A nanobody on a helical face of a DUF6197 protein

The surface covered here is built from several helices and the loops beside them. It mixes acidic and basic side chains with nonpolar and aromatic ones, and its loops offer exposed backbone for hydrogen bonding. It belongs to a DUF6197 family protein from Streptomyces, and the sequence shown may be only one domain of that protein. The binder is a nanobody of 115 residues. All structures here are computed models, and each change in binding is a prediction, not a laboratory measurement.

Target sequence: MSETADILRYAARIISERGLHTGPHFAHADGSLDICAAIYLAAYGKQPAEFETDEDYSTTLIELSYEARQAIKALSASLPTEPPTVESAPGYEEPSHLEHVSRWASTGQFPDEQPPTAAEVTDHLVRTADALDSPPQSLAA
Starting nanobody sequence: QVQLQESGGGLVQPGGSLRLSCAASGSIAGVNLLGWYRQPPGKQREWVATITKDDQTIYADSVKGRFAISRDNAKNTVYLQMNDLKPEDTAVYYCNAMSPGSDSWGQGTQVTVSS

The predicted pose of the binder on its target:
Amino acid sequence: MSETADILRYAARIISERGLHTGPHFAHADGSLDICAAIYLAAYGKQPAEFETDEDYSTTLIELSYEARQAIKALSASLPTEPPTVESAPGYEEPSHLEHVSRWASTGQFPDEQPPTAAEVTDHLVRTADALDSPPQSLAA
Amino acid sequence: QVQLQESGGGLVQPGGSLRLSCAASGSIAGVNLLGWYRQPPGKQREWVATITKDDQTIYADSVKGRFAISRDNAKNTVYLQMNDLKPEDTAVYYCNAMSPGSDSWGQGTQVTVSS
């Protein structure tokens, strides 16, 4: 089993226990977590206080964290939509897998679609993890 | 893989206290998430409390203010202090250690809160 798959499964368990946060920032005072914060917590066993208070710092922290980034990229690749692009420097755009995953979990994949429930989010995390542990020769991303 | 063994369960009257211990066969200092779960009679196992690697504690709403999770890395032991116990706290309590590549559970200890 890959550590990326384990991280995704543990993130699903964390969300099922604490709730999915879909509002501003990466964590809420009620204990709920954004999907990317749950992935970070699963990967490192840490929940920085900035997840509640500083979105720019937290985004940077998660994106610089290799194991979390790999799990987020795997989840982003499993979605049927393309990751949005962001301007990383003047004239340079690159995909944001973090924004892709967080936006899906909070608003859904398509216009006019209802946001996924926390159960649908955790279900998708587990299915992504299962796919990583049983890599198809023709379909894996 | 770390082996976990719970102890400290028993029969207690409502309003009473118990301290559960979870002894680990190896180091817990590097474990990402240490936690307590419980399975009430005839119900699914439910999360109770978690302590993170950096000592942040998080509790289920039903136990906030009454239960306290802690750990002693030198003794490789996780604790659950349970105060103001209620009949609905009756359950088998399980210790869990979770890191990428490792998800270990103890066999459980019975807590019964009854007059």
């Amino acid at each position: 089993m890959s550590e990326t798959a384990d991280i995704l499964r543990y993130a699903a368990r964390i969300i099922s226990e604490r709730g999915l946060h879909t509002g501003p920032h990466f964590a809420h005072a009620d204990g709920s977590l954004d999907i990317c914060a749950a992935i970070y917590l699963a990967a490192y066993g840490k929940q920085p206080a900035e997840f509640e208070t500083d979105e720019d710092y937290s985004t940077t922290l998660i994106e610089l964290s290799y194991e979390a980034r790999q799990a987020i990229k795997a989840l982003s690749a499993s979605l049927p939509t393309e990751p949005p692009t962001v301007e990383s420097a003047p004239g340079y755009e690159e995909p944001s897998h973090l924004e892709h995953v967080s936006r899906w979990a909070s608003t859904g994949q398509f216009p006019d679609e209802q946001p996924p429930t926390a159960a649908e989010v955790t279900d998708h995390l587990v299915r992504t993890a299962d796919a990583l542990d049983s890599p198809p020769q023709s379909l894996a991303a | 893989q770390v082996q976990l063994q719970e102890s400290g369960g028993g029969l207690v009257q409502p309003g009473g206290s118990l301290r559960l211990s979870c002894a680990a066969s190896g180091s817990i200092a590097g474990v990402n998430l240490l936690g307590w779960y419980r399975q009430p009679p005839g119900k699914q196992r439910e999360w109770v409390a978690t302590i993170t690697k950096d000592d942040q504690t998080i509790y289920a709403d039903s136990v906030k203010g009454r239960f306290a999770i802690s750990r002693d890395n030198a003794k490789n032991t996780v604790y659950l202090q349970m105060n103001d116990l209620k009949p609905e706290d009756t359950a088998v309590y399980y210790c869990n250690a979770m890191s990428p590549g490792s998800d270990s559970w103890g066999q459980g200890t019975q807590v019964t809160v009854s007059s």

Residues are numbered sequentially along each chain. In the starting model, the binder's CDR3 lies against target residues E3, D6, I7, Y10 and R13. Its CDR1 reaches I14 and the stretch from L41 to G45, while CDR2 covers G45, K46, Q47 and R18. Framework residues Y37 and W47 pack on E17, and W47 also touches R18. Each trial below alters the running best, which at the outset is the starting design.

Trial 1 changes D to V at position 103, in CDR3. The aspartate packs on target Y10 and forms a salt bridge with target R13. With valine, the modelled interface deteriorates sharply, and the running best is kept. The model no longer places the binder reliably, so V103 has no contacts worth reading. A likely reason is charge: valine has none to offer R13.

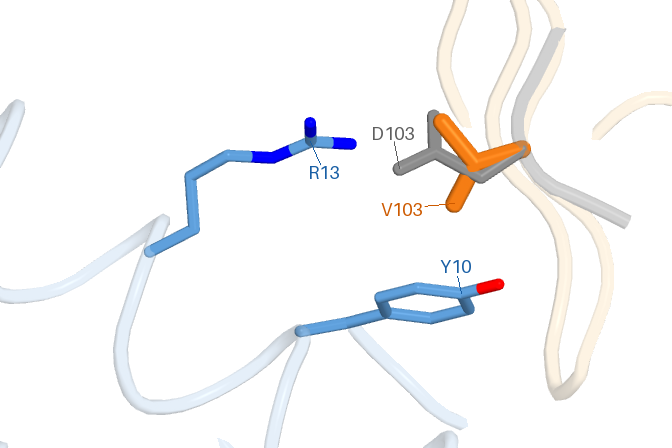
Close-up of D103V near target residues Y10 and R13, with the variant laid onto the earlier design's pose; the old side chain is gray, the new one orange and the target's residues blue. Each close-up shows one of several predicted models, with close polar atoms joined by dashes; the text goes by what most predictions agree on, which may be fewer bonds.

Trial 2 changes G to R at position 101, also in CDR3. The glycine's backbone hydrogen-bonds to target D6. The arginine makes the predicted interface worse, so the glycine stays. R101 only grazes D6 and Y10, and the backbone hydrogen bond is gone. Although arginine and D6 carry opposite charges, no salt bridge appears; the side chain's bulk probably costs more than its charge returns.

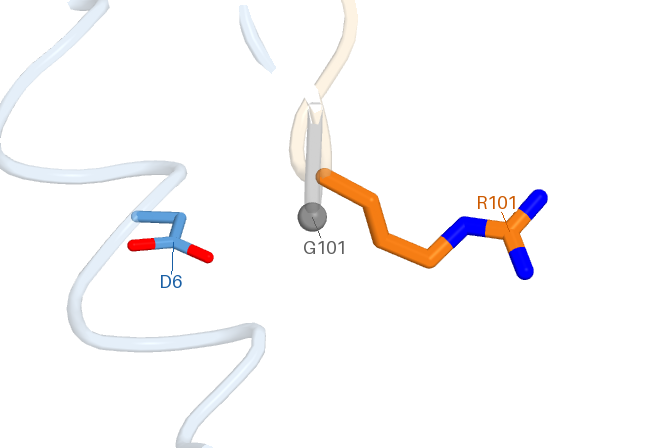
Close-up of G101R beside target residue D6.

Trial 3 makes two CDR3 changes together: M to Y at position 98 and P to M at position 100. M98 packs on target Y10 and R13, and P100 packs on E3 and I7. For the pair, the modelled interface deteriorates by a large margin, and neither change is carried forward. The binder's placement becomes unreliable, leaving no new contacts to interpret. Both substitutions alter side-chain size and shape at the helical surface, but the trial cannot say which does the damage.

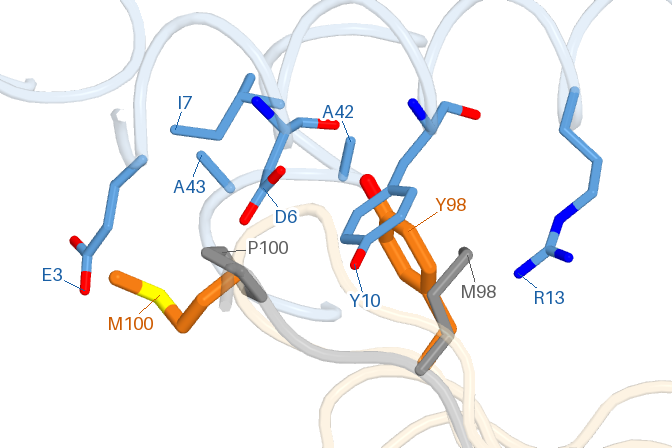
Close-up of M98Y and P100M near target residues E3, D6, I7, Y10, R13, A42 and A43, with the variant laid onto the earlier design's pose.

Trial 4 moves to CDR2, changing I to S at position 58. The isoleucine packs on target R18. Here the modelled interface improves, and the serine version becomes the running best. S58 still packs on R18 and now hydrogen-bonds to it as well. The gain plausibly comes from polarity, since a hydroxyl can hydrogen-bond with arginine and isoleucine's hydrocarbon side chain cannot.

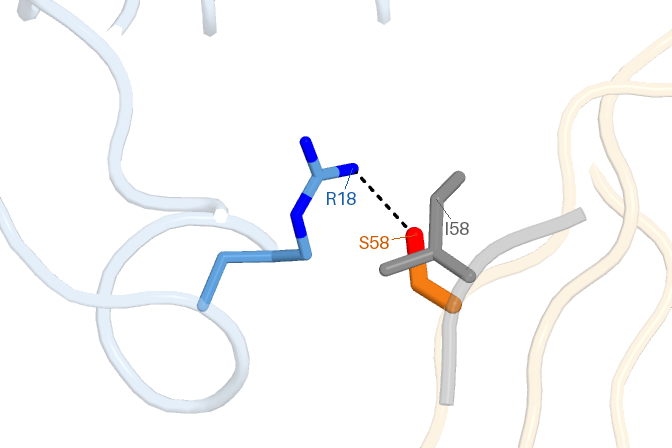
Close-up of I58S against target residue R18.

Trial 5 pairs S to L at position 58 with P to I at position 100. In the running best, S58 packs on and hydrogen-bonds to target R18, while P100 packs on E3 and I7. Together the changes weaken the predicted interface severely, and both are dropped. L58 keeps its packing on R18 without the hydrogen bond, as expected of a nonpolar side chain. I100 retains E3 and I7 and even adds A43. The lost hydrogen bond may contribute, but the contacts alone do not account for so large a decline.

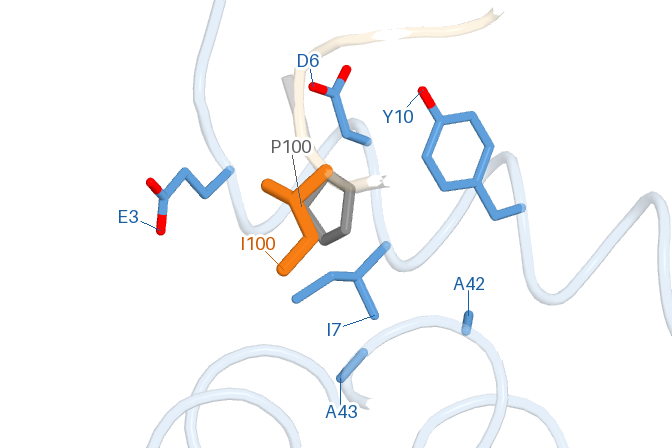
Close-up of P100I near target residues E3, D6, I7, Y10, A42 and A43.

Trial 6 changes N to F at position 96, in CDR3, where the asparagine hydrogen-bonds to target R13. The outcome is a worse modelled interface, and N96 remains. F96 has no steady contact with the target. Elsewhere, the binder's Y37 gains a hydrogen bond to R13 but loses its packing on E17; T50 gains a hydrogen bond to E17, and P100 packs on Y10. S58, however, loses both its contacts with R18. Phenylalanine's nonpolar side chain cannot replace the asparagine's hydrogen bond, which probably explains part of the decline.

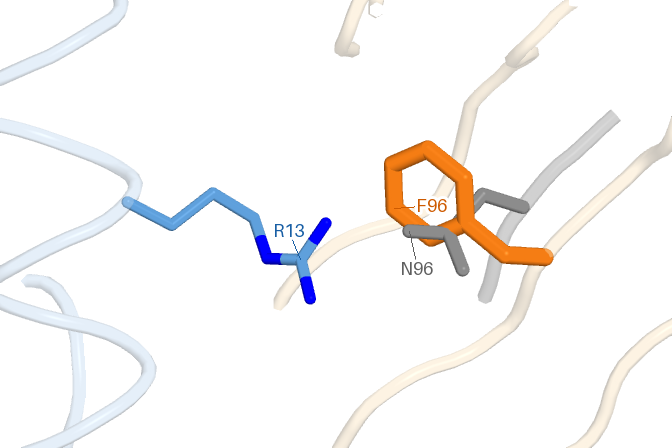
Close-up of N96F near target residue R13.

Trial 7 changes N to F at position 32, in CDR1. The asparagine side chain hydrogen-bonds to the backbone of target A42 and A43, and it also packs on Y44 and G45. Phenylalanine brings a large deterioration in the modelled interface, so the running best is unchanged. No dependable placement emerges from which to read new contacts. As at position 96, a likely problem is that a polar side chain gives way to one that cannot hydrogen-bond.

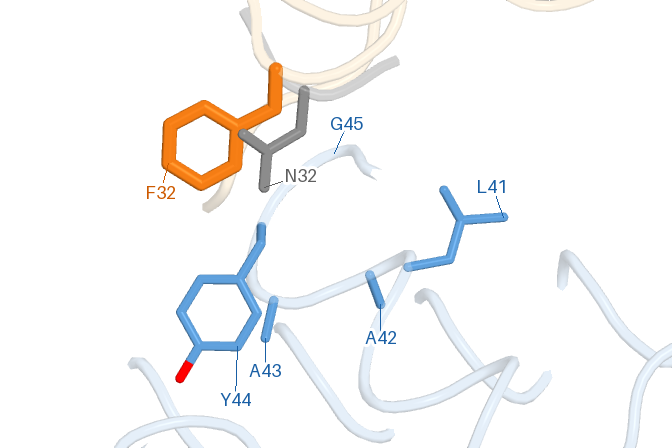
Close-up of N32F near target residues L41, A42, A43, Y44 and G45.

Trial 8 makes two changes in CDR2: T to S at position 52 and Q to S at position 56. In the running best, T52 lies at the edge of target L41 and G45, and Q56 makes only slight contact with Q47. With both serines, the predicted interface gets better, and the pair is carried forward. The serines' own contacts remain as light as before. Nearby, W47 packs on R18, and D54 forms a backbone-to-backbone hydrogen bond with G45. The smaller side chains may let CDR2 settle more closely, but this is tentative, and the two changes cannot be separated.

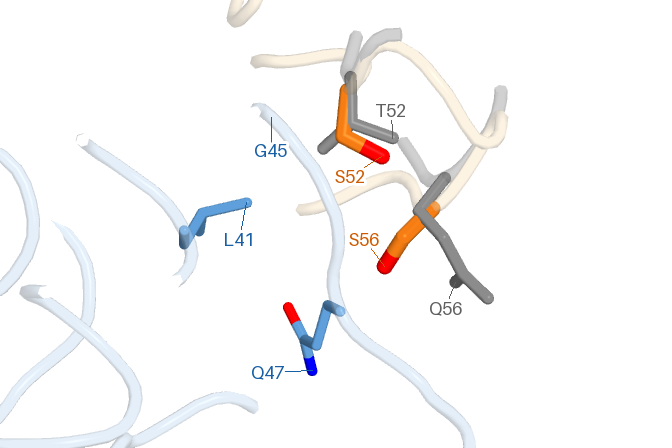
Close-up of T52S and Q56S near target residues L41, G45 and Q47.

Trial 9 changes L to Y at position 33, in CDR1, where the leucine packs on target I14 and L41. The modelled interface deteriorates, and L33 is retained. Y33 still packs on both residues, so the listed contacts do not explain the result. One possibility is that tyrosine's polar hydroxyl is poorly suited to this largely nonpolar spot.

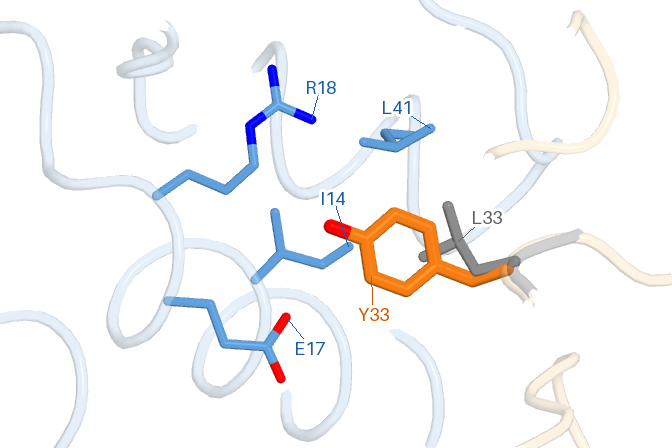
Close-up of L33Y near target residues I14, E17, R18 and L41.

Trial 10 changes D to Y at position 54, in CDR2. The aspartate packs on target K46, its side chain hydrogen-bonds to the backbone of Q47, and its own backbone pairs with that of G45. Tyrosine makes the predicted interface much worse, and the aspartate stays. Y54 packs on G45 and K46 but forms neither hydrogen bond, and neighboring K53 loses its contacts with Y44 and G45. Losing a negative charge beside K46 is a likely part of the cost.

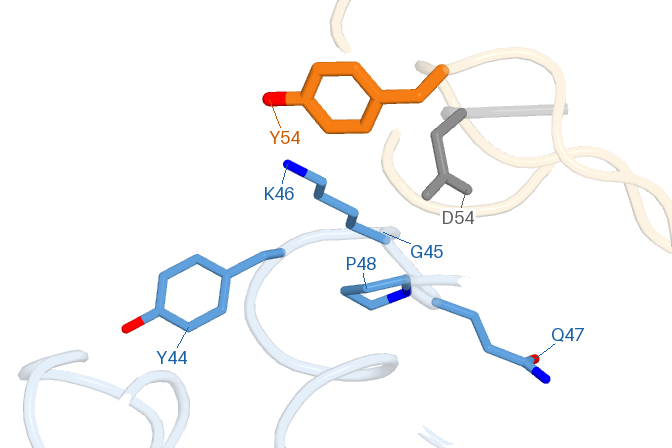
Close-up of D54Y near target residues Y44, G45, K46, Q47 and P48.

Trial 11 returns to CDR3 with M to W at position 98 and D to E at position 103. M98 packs on target Y10 and R13, and D103 forms a salt bridge with R13. The modelled interface improves, and both changes enter the running best. W98 packs on D6, Y10 and A42, while E103 keeps the salt bridge. L33 now packs on Y10 instead of I14, Y37 hydrogen-bonds to R13, and the side chain of K64 hydrogen-bonds to the backbone of D30. Against this, D54 and S99 each lose a backbone hydrogen bond, to G45 and Y10 respectively. Tryptophan's large aromatic surface probably helps, and glutamate preserves the negative charge, but their shares cannot be divided.

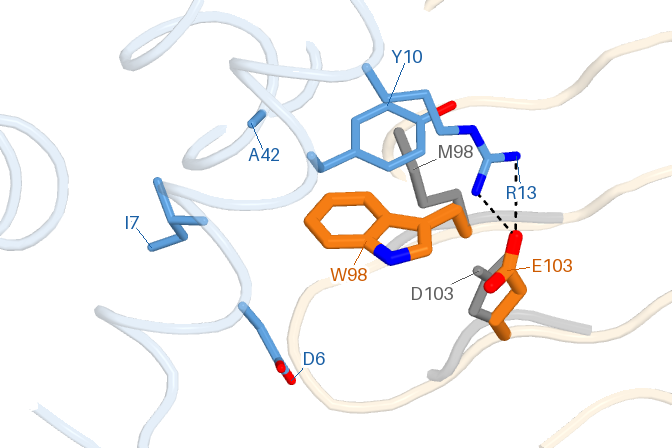
Close-up of M98W and D103E near target residues D6, I7, Y10, R13 and A42.

Trial 12 combines L to P at position 33 with S to D at position 52. In the running best, L33 packs on target Y10 and L41, while S52 lies lightly against L41 and G45. The pair causes a steep decline in the predicted interface and is set aside. D52 does gain contacts, packing on K46 and hydrogen-bonding to the backbone of Q47; D54 forms a salt bridge with K46, K53 packs on K46, and S58 hydrogen-bonds to Q47. Yet P33 makes only faint contact with Y10, L41 and G45, N32 loses its hydrogen bonds to the backbone of A42 and A43, and K53 no longer packs on G45. Proline's smaller nonpolar surface may be part of the trouble, though D52 could share the blame.

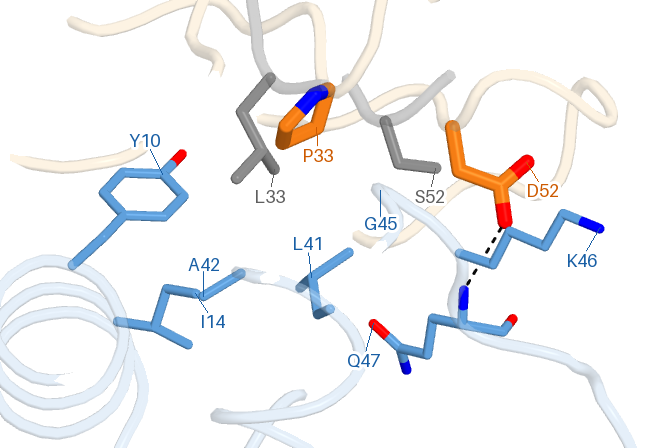
Close-up of L33P and S52D near target residues Y10, I14, L41, A42, G45, K46 and Q47.

Trial 13 changes S to F at position 56, in CDR2. In the running best, this serine hydrogen-bonds to target Q47. The modelled interface neither improves nor deteriorates appreciably, so the serine is kept. F56 packs on Q47 without the hydrogen bond. Nonpolar contact seems to offset the lost polar one.

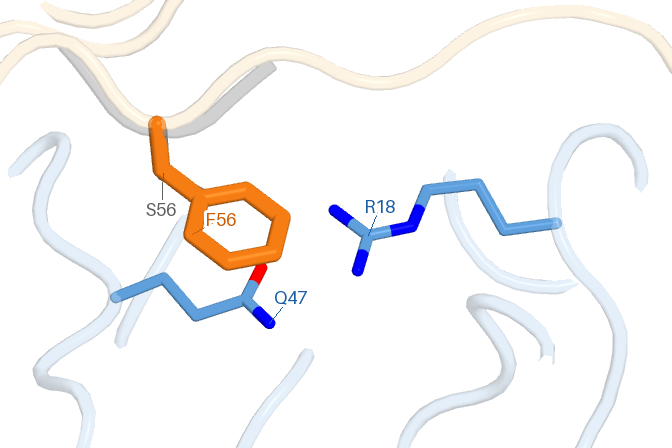
Close-up of S56F near target residues R18 and Q47.

Trial 14 changes two CDR2 serines: S to D at position 56 and S to Y at position 58. S56 hydrogen-bonds to target Q47, and S58 packs on and hydrogen-bonds to R18. The result is a poorer predicted interface, and both serines remain. D56 scarcely meets Q47. Y58 packs on R18 and Q47 and hydrogen-bonds to Q47, but not to R18. D54 and K64 also lose hydrogen bonds to the backbone of Q47 and D30. Tyrosine's greater size may disturb this edge, although D56 could be equally responsible.

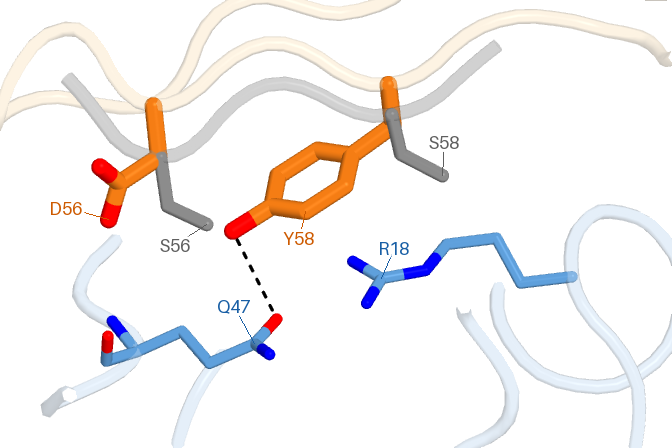
Close-up of S56D and S58Y near target residues R18 and Q47.

Trial 15 pairs L to F at position 33 with S to G at position 52. L33 packs on target Y10 and L41, and S52 sits lightly near L41 and G45. The modelled interface holds about level, and the running best stands. F33 packs on Y10, I14, L41 and G45, while G52 keeps only a light touch on G45. Phenylalanine is nonpolar, like leucine, which may be why it is tolerated, but any separate effect of G52 is hidden.

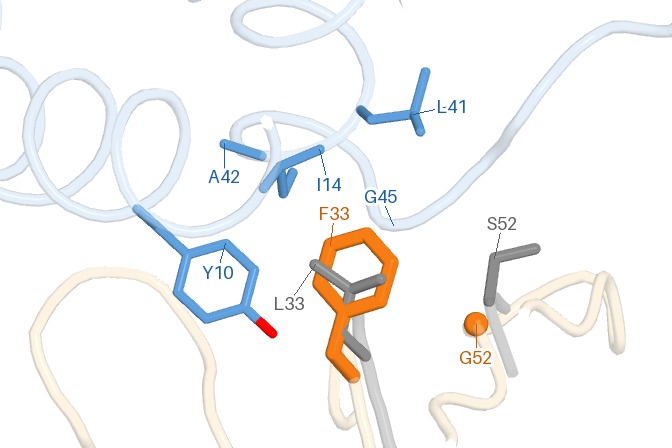
Close-up of L33F and S52G near target residues Y10, I14, L41, A42 and G45.

The overall best is therefore the design from trial 11. It carries S52, S56, S58, W98 and E103, and its modelled interface is far better than that of the starting design.

Final nanobody sequence: QVQLQESGGGLVQPGGSLRLSCAASGSIAGVNLLGWYRQPPGKQREWVATISKDDSTSYADSVKGRFAISRDNAKNTVYLQMNDLKPEDTAVYYCNAWSPGSESWGQGTQVTVSS

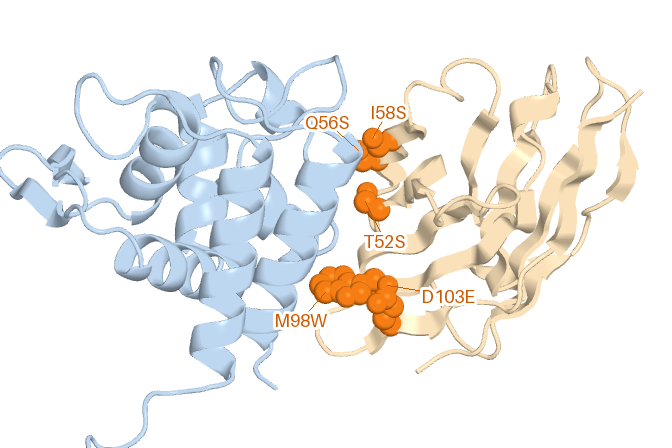
The whole final complex, with the target pale blue, the binder pale orange and the side chains that differ from the start shown as orange spheres.

For this target, the predictions favor a binder that answers R13 with negative charge at position 103. Aspartate and glutamate both keep the salt bridge, while valine fares badly. They also favor hydrogen-bonding side chains at three places: N96 facing R13, N32 facing the backbone of A42 and A43, and D54 beside K46 and Q47. Phenylalanine at 96 or 32, or tyrosine at 54, is best avoided.

At position 58, a small polar serine suits R18 better than isoleucine does; leucine and tyrosine also appear in weaker variants, but only alongside other changes. Position 33 wants a nonpolar side chain. Leucine serves well, phenylalanine seems tolerated, tyrosine is worse, and proline is suspect. Position 101 favors glycine over bulky arginine.

Other lessons are less certain. Tryptophan at 98 looks promising over Y10 and A42, but it arrived with E103, and tyrosine there was tested only alongside M100. Proline at 100 is the prudent choice over E3 and I7, since both replacements came in much weaker variants, each with a second change. Positions 52 and 56 make lighter contact: serine at both is favored as a pair, phenylalanine at 56 is about neutral, and aspartate at either is doubtful.